# Reading a Strand Edge: A Minibinder on Ribosome-Binding Factor A

Let's begin with one isoleucine. It sits in a strand of the target, and its backbone, not just its greasy side chain, is open to a partner. A binder that wants this site has to offer something polar to that backbone while keeping oily company with the residues around it.

The target is ribosome-binding factor A from the Patescibacteria group, a protein family that helps mature the small ribosomal subunit. The binder is a minibinder of 74 residues. Nothing here has been made or tested in a laboratory: the structures and the binding effects are all computed.

Target sequence: MPRKIEQLNDQLREELANLIVKEINLENGLITVSYVDCSPDLKYAKIAVSVLPEKYAGTALKNLRRHASLFSNILRSRLKIRQIPKFNWTLDTTESKAAEIEEMIKQIKEEEGEGL

Starting design: DIEELAKELRELMEEILALSPKLRKFLEDPDFQISQVMMYVKKYKDDPAIYEVAKEFFEEMRKMLKKILKKLRQ

Predicted complex (target, then binder):
Amino acid sequence: MPRKIEQLNDQLREELANLIVKEINLENGLITVSYVDCSPDLKYAKIAVSVLPEKYAGTALKNLRRHASLFSNILRSRLKIRQIPKFNWTLDTTESKAAEIEEMIKQIKEEEGEGL
Amino acid sequence: DIEELAKELRELMEEILALSPKLRKFLEDPDFQISQVMMYVKKYKDDPAIYEVAKEFFEEMRKMLKKILKKLRQ
């Protein structure tokens, strides 16, 4: 079960990253895909993106939403799944990434401290 | 040179993995982002604004990876 969702997450990330570079031009900025997290029922997909410079974050989200139907149509023809999830675009900020990293390191050190 | 910076980032990730192989899955996200940023640089190869934004992105990633290394070595 987790492998099927993770495979879809990886496929969507790769395809969306390519489509974003191809179809969206911020002129002086870029949008990168950090991760994709599909809901268990496959109705929705969280697409976490980083936008640089950050001042273009609002414009980037507007463009991503405007392209959602185009991206879904292209992906439906490319992927072998019944339904493309509805995209929920979210910003992956430096603060959120730093918090995730700190938690990862804490977990690793707790496991090492247990000596197993 | 942005290609050299990208190489430095991947070397830092290999150092992190040598200290903590459990971070391999986490490092797949920044590894993917390096490739995507290089796609922007290739597509817009003569655009200095895109080049500078890509360089800034990699410099922020370098700071993050060095911070991780420092914490793992404590």

Our isoleucine is the target's Ile31. In the starting model, two side chains from the binder's second helix, Gln36 and Tyr40, hydrogen-bond to its backbone. The same helix runs along target helix residues such as Arg13 and Ala17, while the binder's third helix covers Leu30, Leu52 and Ile101. Each design below changes the baseline, meaning the best design so far.

## Where the second helix begins

The first design carries Lys22→Arg. In the baseline, the binder's Lys22 packs against the target's Ile108 and forms a salt bridge with Glu111. Does a different positive side chain matter here? In silico, the design performs about level with the baseline, which stays as it is. Arg22 keeps both interactions and adds packing on Glu111. The likely reason for the tie is that the positive charge facing Glu111 is preserved.

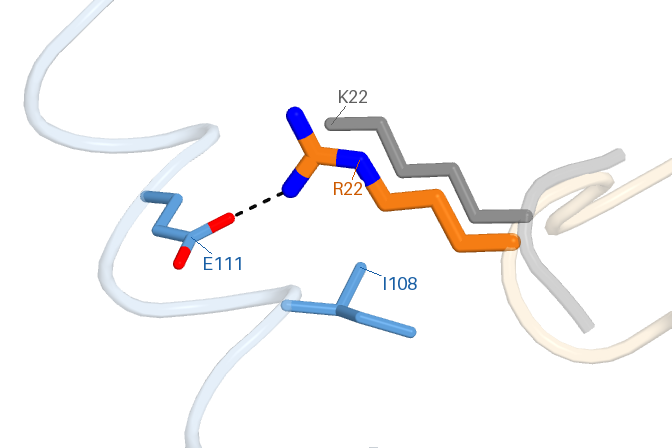
Lys22→Arg with the target's Ile108 and Glu111; the old side chain is gray, the new one orange and the target's residues blue. These views use one predicted model apiece and draw its polar contacts as dashes; the text goes by what most predictions agree on, which may be fewer bonds.

Just before that helix, in a loop, the next design makes the mutation Ser20→Met. Ser20 has only a marginal contact with the target's Ile108, so there seems to be room for a larger, oilier side chain. Predicted affinity is essentially unchanged, and the baseline stands. Met20 does pack on Ile105, Ile108 and Lys109, but elsewhere Lys22 loses its salt bridge with Glu111 and Phe26 its packing on Ile101. The new hydrophobic contact is probably offset by those losses.

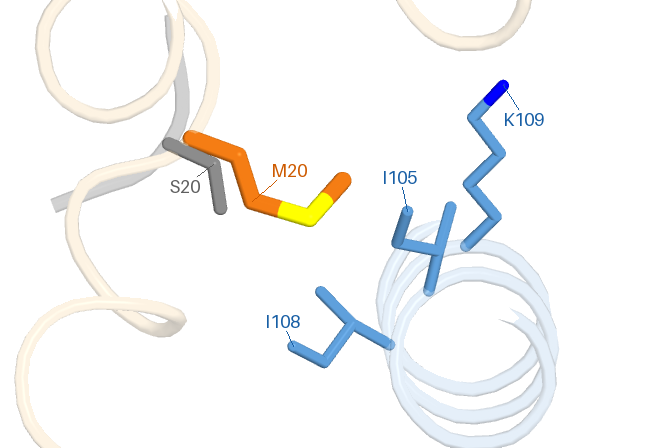
Ser20→Met with the target's Ile105, Ile108 and Lys109.

## The middle of the second helix

Now Phe32→Ala. The binder's Phe32 lies against the target's Arg13, Glu14 and Ala17, and the mutation strips away nearly all of that bulk. The new design outperforms the baseline in silico and replaces it, so Ala32 is carried forward. Ala32 touches only Arg13, while the neighboring Asp29 gains packing on Tyr35. Perhaps a large aromatic ring gains little beside two charged residues; the contact list alone would not have suggested this result.

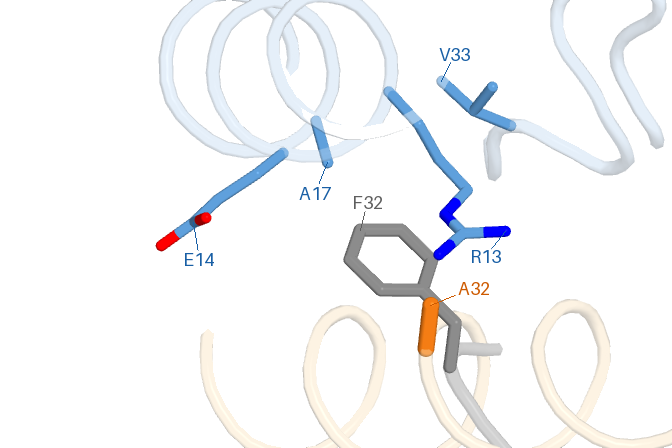
Phe32→Ala with the target's Arg13, Glu14, Ala17 and Val33.

One turn along is Gln36, which reaches our opening isoleucine. Its side chain hydrogen-bonds to the backbone of the target's Ala17, Ile31 and Val33, and packs on Ala17, Val21 and Thr32. The mutation is Gln36→His, another polar side chain. This design underperforms the baseline in silico and is set aside. His36 keeps the hydrogen bond to the backbone of Val33 but loses those to Ala17 and Ile31. That loss is the likely cost.

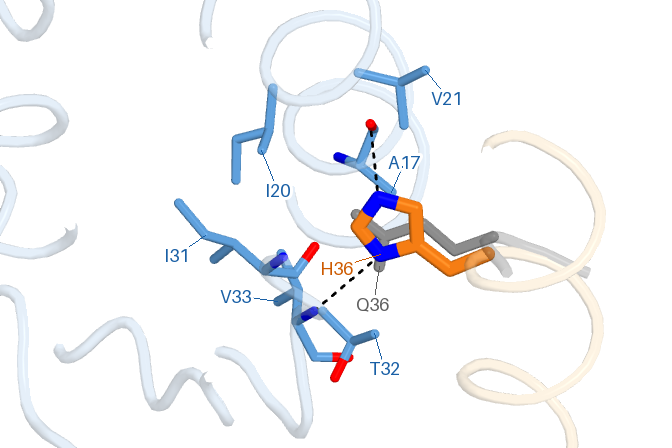
Gln36→His with the target's Ala17, Ile20, Val21, Ile31, Thr32 and Val33.

At the same position, Gln36→Arg puts a longer, positively charged side chain in place of the glutamine and its three backbone hydrogen bonds. Predicted affinity decreases sharply, and the baseline is kept. The model cannot place Arg36 with any confidence, so its contacts are unknown. A plausible reading is that its size and charge suit this spot poorly.

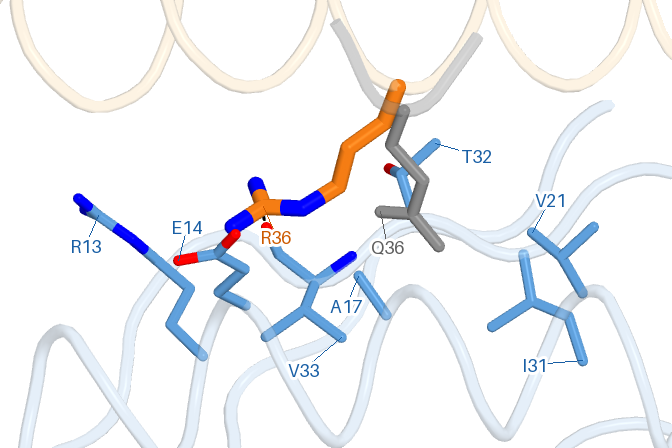
Gln36→Arg with the target's Arg13, Glu14, Ala17, Val21, Ile31, Thr32 and Val33.

Back up the helix, the binder's Glu28 sits near the target's Asp10, negative facing negative. Glu28→Leu removes that like-charge pair. Should that help? The design underperforms in silico, and Glu28 stays. Leu28 finds no lasting contact on the target, although Lys22 gains packing on Ile108 and Leu72 on Ile105. These contacts don't explain the drop.

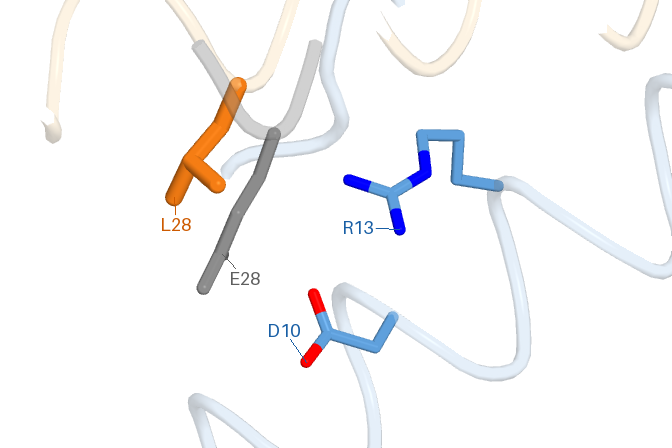
Glu28→Leu with the target's Asp10 and Arg13.

## Away from the surface, and back again

The next mutation, Glu4→Asp, lies on the binder's first helix, where Glu4 has no stable contact with the target. The design is predicted to bind about as well as the baseline, which does not change. Asp4 makes no stable contact either. With the charge retained and no target residue engaged, a neutral result is unsurprising.

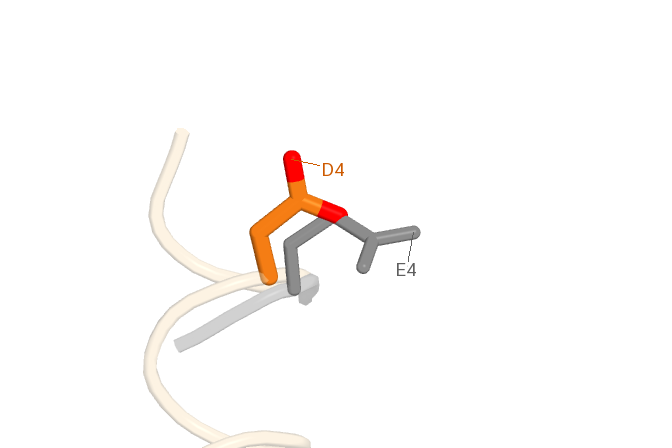
Glu4→Asp; no target residue is close enough to be drawn.

We return to Gln36, this time as Gln36→Glu. The shape is similar, but a negative charge now replaces the neutral side chain that hydrogen-bonds to the backbone of Ala17, Ile31 and Val33. Predicted affinity decreases, and glutamine remains in the baseline. Glu36 keeps the hydrogen bond to Val33's backbone and loses the other two, the same pair that histidine lost. Asp29 also loses its packing on Tyr35. The missing backbone hydrogen bonds again offer the simplest explanation.

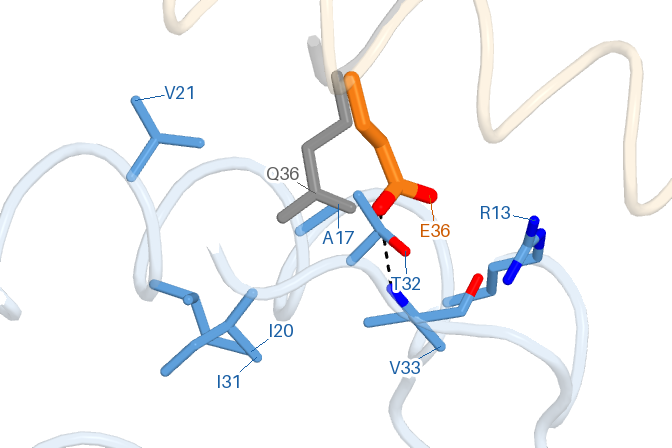
Gln36→Glu with the target's Arg13, Ala17, Ile20, Val21, Ile31, Thr32 and Val33.

## The loop between the helices

Tyr44 sits in the loop after the binder's second helix and packs on the target's Asn25. Tyr44→Val swaps the broad aromatic ring for a small aliphatic side chain. The design falls short of the baseline in silico, so Tyr44 is retained. Val44 has no stable contact with the target, though Ala49 picks up packing on Asn28. Valine is probably too small to replace the ring's contact.

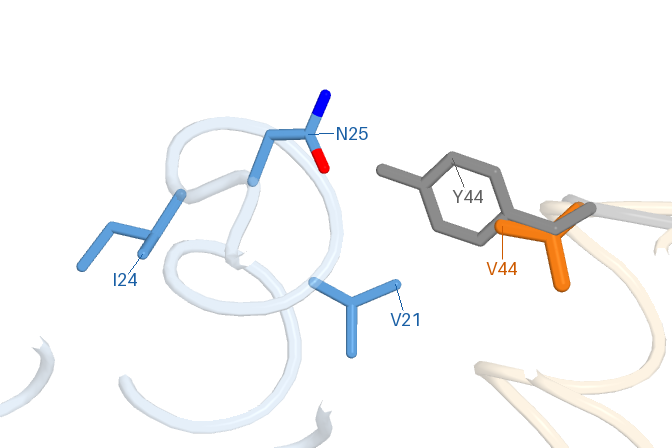
Tyr44→Val with the target's Val21, Ile24 and Asn25.

## The third helix, and the strand it covers

On the binder's third helix, Ile68 packs on the target's Ile101. The mutation Ile68→Glu brings a negative charge to this oily patch. It underperforms in silico, and the baseline keeps its isoleucine. Glu68 actually touches more of the target, packing on Ile101, Glu102 and Ile105, but it also lies close to the like charge of Glu102. That repulsion, in a largely hydrophobic spot, probably outweighs the added contact.

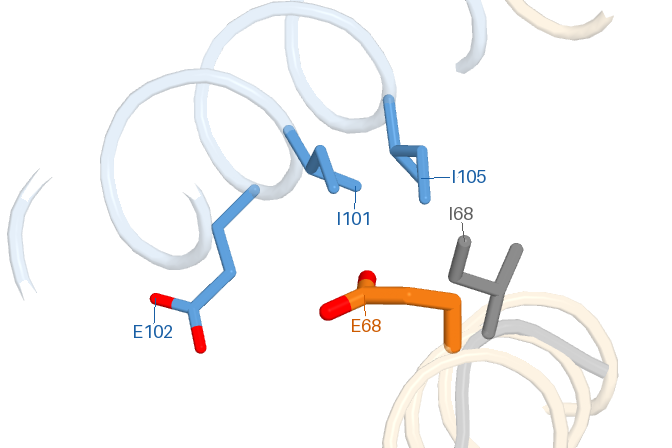
Ile68→Glu with the target's Ile101, Glu102 and Ile105.

Gln36 comes up again, now as Gln36→Phe. Around it are the target's Ala17, Val21 and Thr32, which might seem to welcome an aromatic ring, but the backbone hydrogen bonds to Ala17, Ile31 and Val33 are at stake. The design underperforms by a wide margin in silico, and the baseline is unchanged. Phe36 has no reliably predicted placement. One thing is certain: its side chain is nonpolar and cannot replace glutamine's hydrogen bonds.

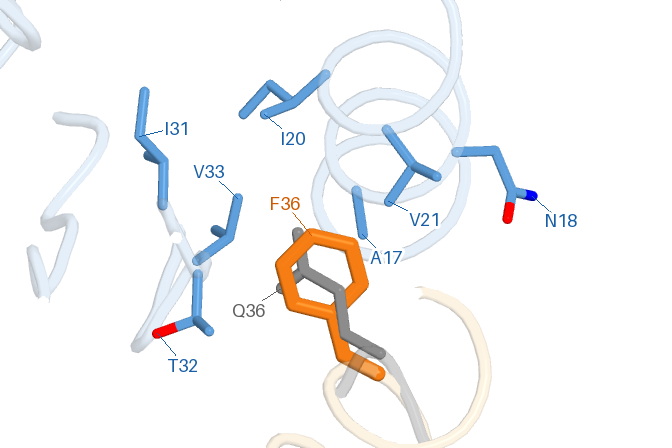
Gln36→Phe with the target's Ala17, Asn18, Ile20, Val21, Ile31, Thr32 and Val33.

Ala54, on the third helix, just grazes the target's Leu30. Ala54→Ile offers Leu30 a bigger hydrophobic partner. Predicted affinity decreases, so alanine stays. Ile54 does pack on Leu30, yet Gln33 loses its hydrogen bond to Ser34, Tyr40 its packing on Ile31, and Glu56 its packing on Leu52. The extra bulk may be disturbing its neighbors.

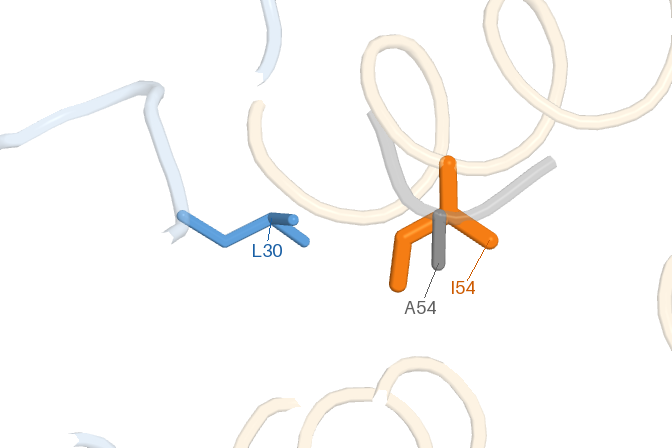
Ala54→Ile with the target's Leu30.

Next door, Val53 packs on the target's Leu30, Leu52 and Pro53. Val53→Leu lengthens the side chain and keeps it hydrophobic. In silico there is little to separate this design from the baseline, and valine is kept. Leu53 holds all three contacts and adds Asn28 and Gly29. Both side chains are aliphatic, which probably explains the similar result; the added contacts bring no clear gain.

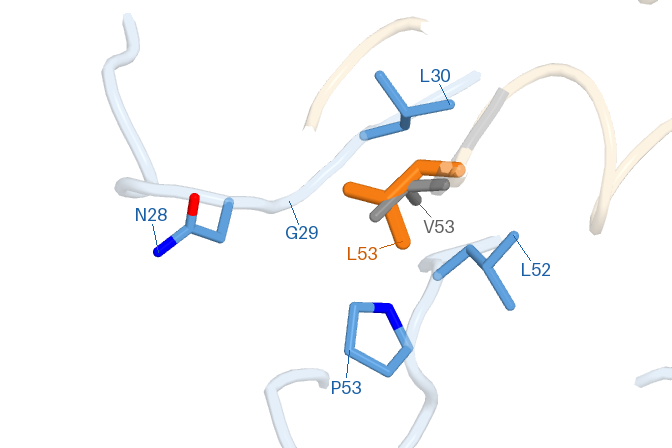
Val53→Leu with the target's Asn28, Gly29, Leu30, Leu52 and Pro53.

Also on this helix, Glu56 packs on the target's Leu52. The mutation is Glu56→Pro. The design underperforms in silico, and Glu56 remains. Pro56 makes no stable contact, and packing disappears elsewhere too: Asp29 on Tyr35, Ile50 on Asn28, Phe57 on Thr32. Proline fits poorly within a helix, so a disturbed helix is a reasonable inference.

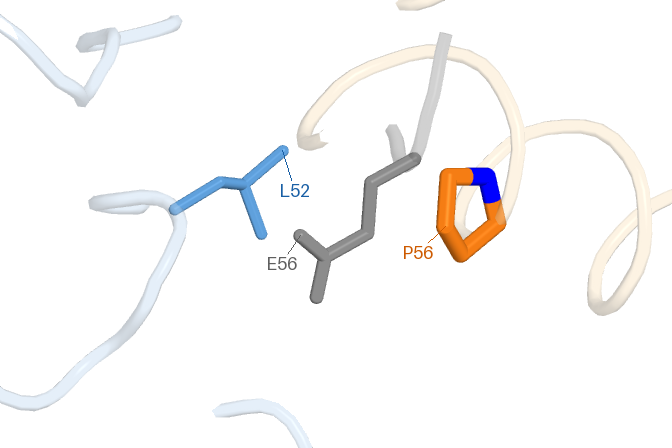
Glu56→Pro with the target's Leu52.

## Facing the arginine

On the second helix, the binder's Asp29 forms a salt bridge with the target's Arg13 and packs on Ser34 and Tyr35. Asp29→Asn keeps the size and gives up the charge. Would you trade away a salt bridge? Predicted affinity increases, and Asn29 joins Ala32 in the baseline. Asn29 hydrogen-bonds to Arg13 and keeps its packing on Ser34 and Tyr35, while Met39 loses its packing on Ala17. It seems a neutral polar side chain is enough here, though the contacts don't show why it does better.

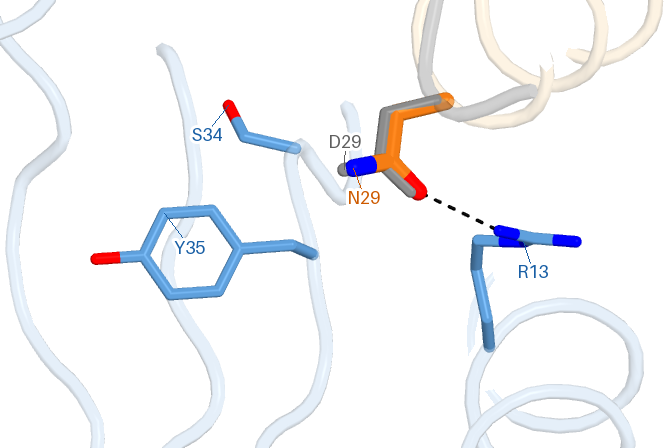
Asp29→Asn with the target's Arg13, Ser34 and Tyr35.

## The far end of the third helix

Lys71 forms a salt bridge with the target's Glu102, packs on Glu102 and Ile105, and makes a hydrogen bond through its own backbone to Lys109. Lys71→Arg keeps the positive charge. The design roughly matches the baseline in silico, so lysine stays. Arg71 preserves the salt bridge, the backbone hydrogen bond and the packing on Ile105, but it now lies near the like charge of Lys109. The retained salt bridge probably accounts for most of the similarity.

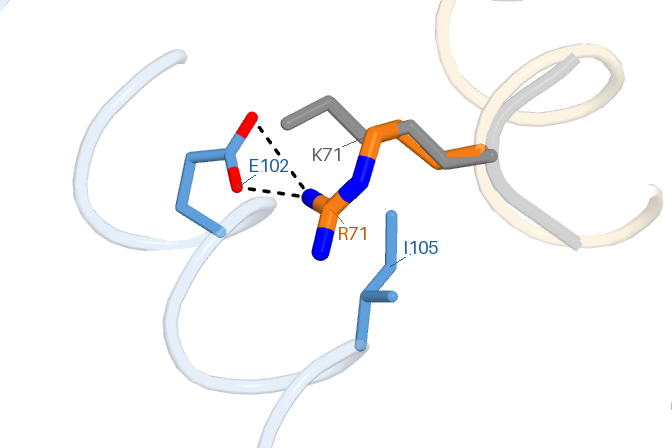
Lys71→Arg with the target's Glu102 and Ile105.

## The design that remains

The best design is the start plus Phe32→Ala + Asp29→Asn. Each mutation raised predicted affinity when it was added, and together they outperform the starting design by a wide margin in silico.

Final design: DIEELAKELRELMEEILALSPKLRKFLENPDAQISQVMMYVKKYKDDPAIYEVAKEFFEEMRKMLKKILKKLRQ

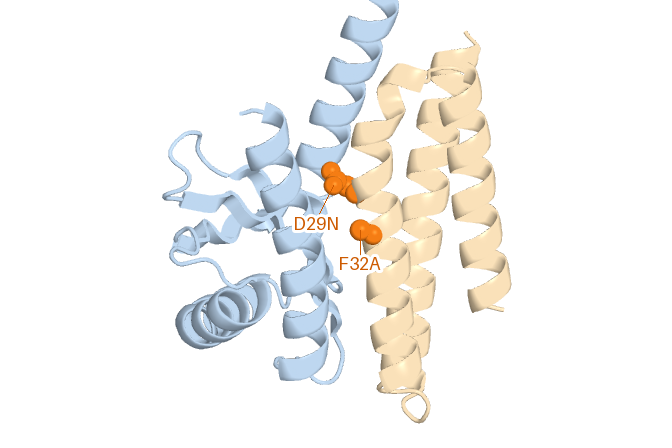
The whole final complex, with the target pale blue, the binder pale orange and the side chains that differ from the start shown as orange spheres.

## What this target wants from a binder

The predictions favor a binder helix that meets the target's strand with a neutral, polar side chain at its center. Gln36 is the clearest case: histidine, glutamate, arginine and phenylalanine all lower predicted affinity there, the last two severely. Nearby, Tyr40 and Lys43 also hydrogen-bond to the target's backbone, but neither was varied.

Beside Arg13, the predictions favor asparagine at position 29 and a small residue at position 32. Along the third helix, they favor a hydrophobic residue at position 68, where glutamate does worse, and at position 53, where valine and leucine do about equally well. Position 54 is better left small, and proline is best avoided at 56. At 44, tyrosine is preferred to valine.

At the rim, a positive charge suits positions 22 and 71, facing Glu111 and Glu102, and lysine or arginine serves about equally well. Glu28 is best left alone, for reasons the contacts don't reveal. The broader lesson is that more contact is not always better: several mutations added packing without any predicted gain, and Phe32→Ala gave packing up and still came out ahead. Whether any of these designs really binds remains unknown.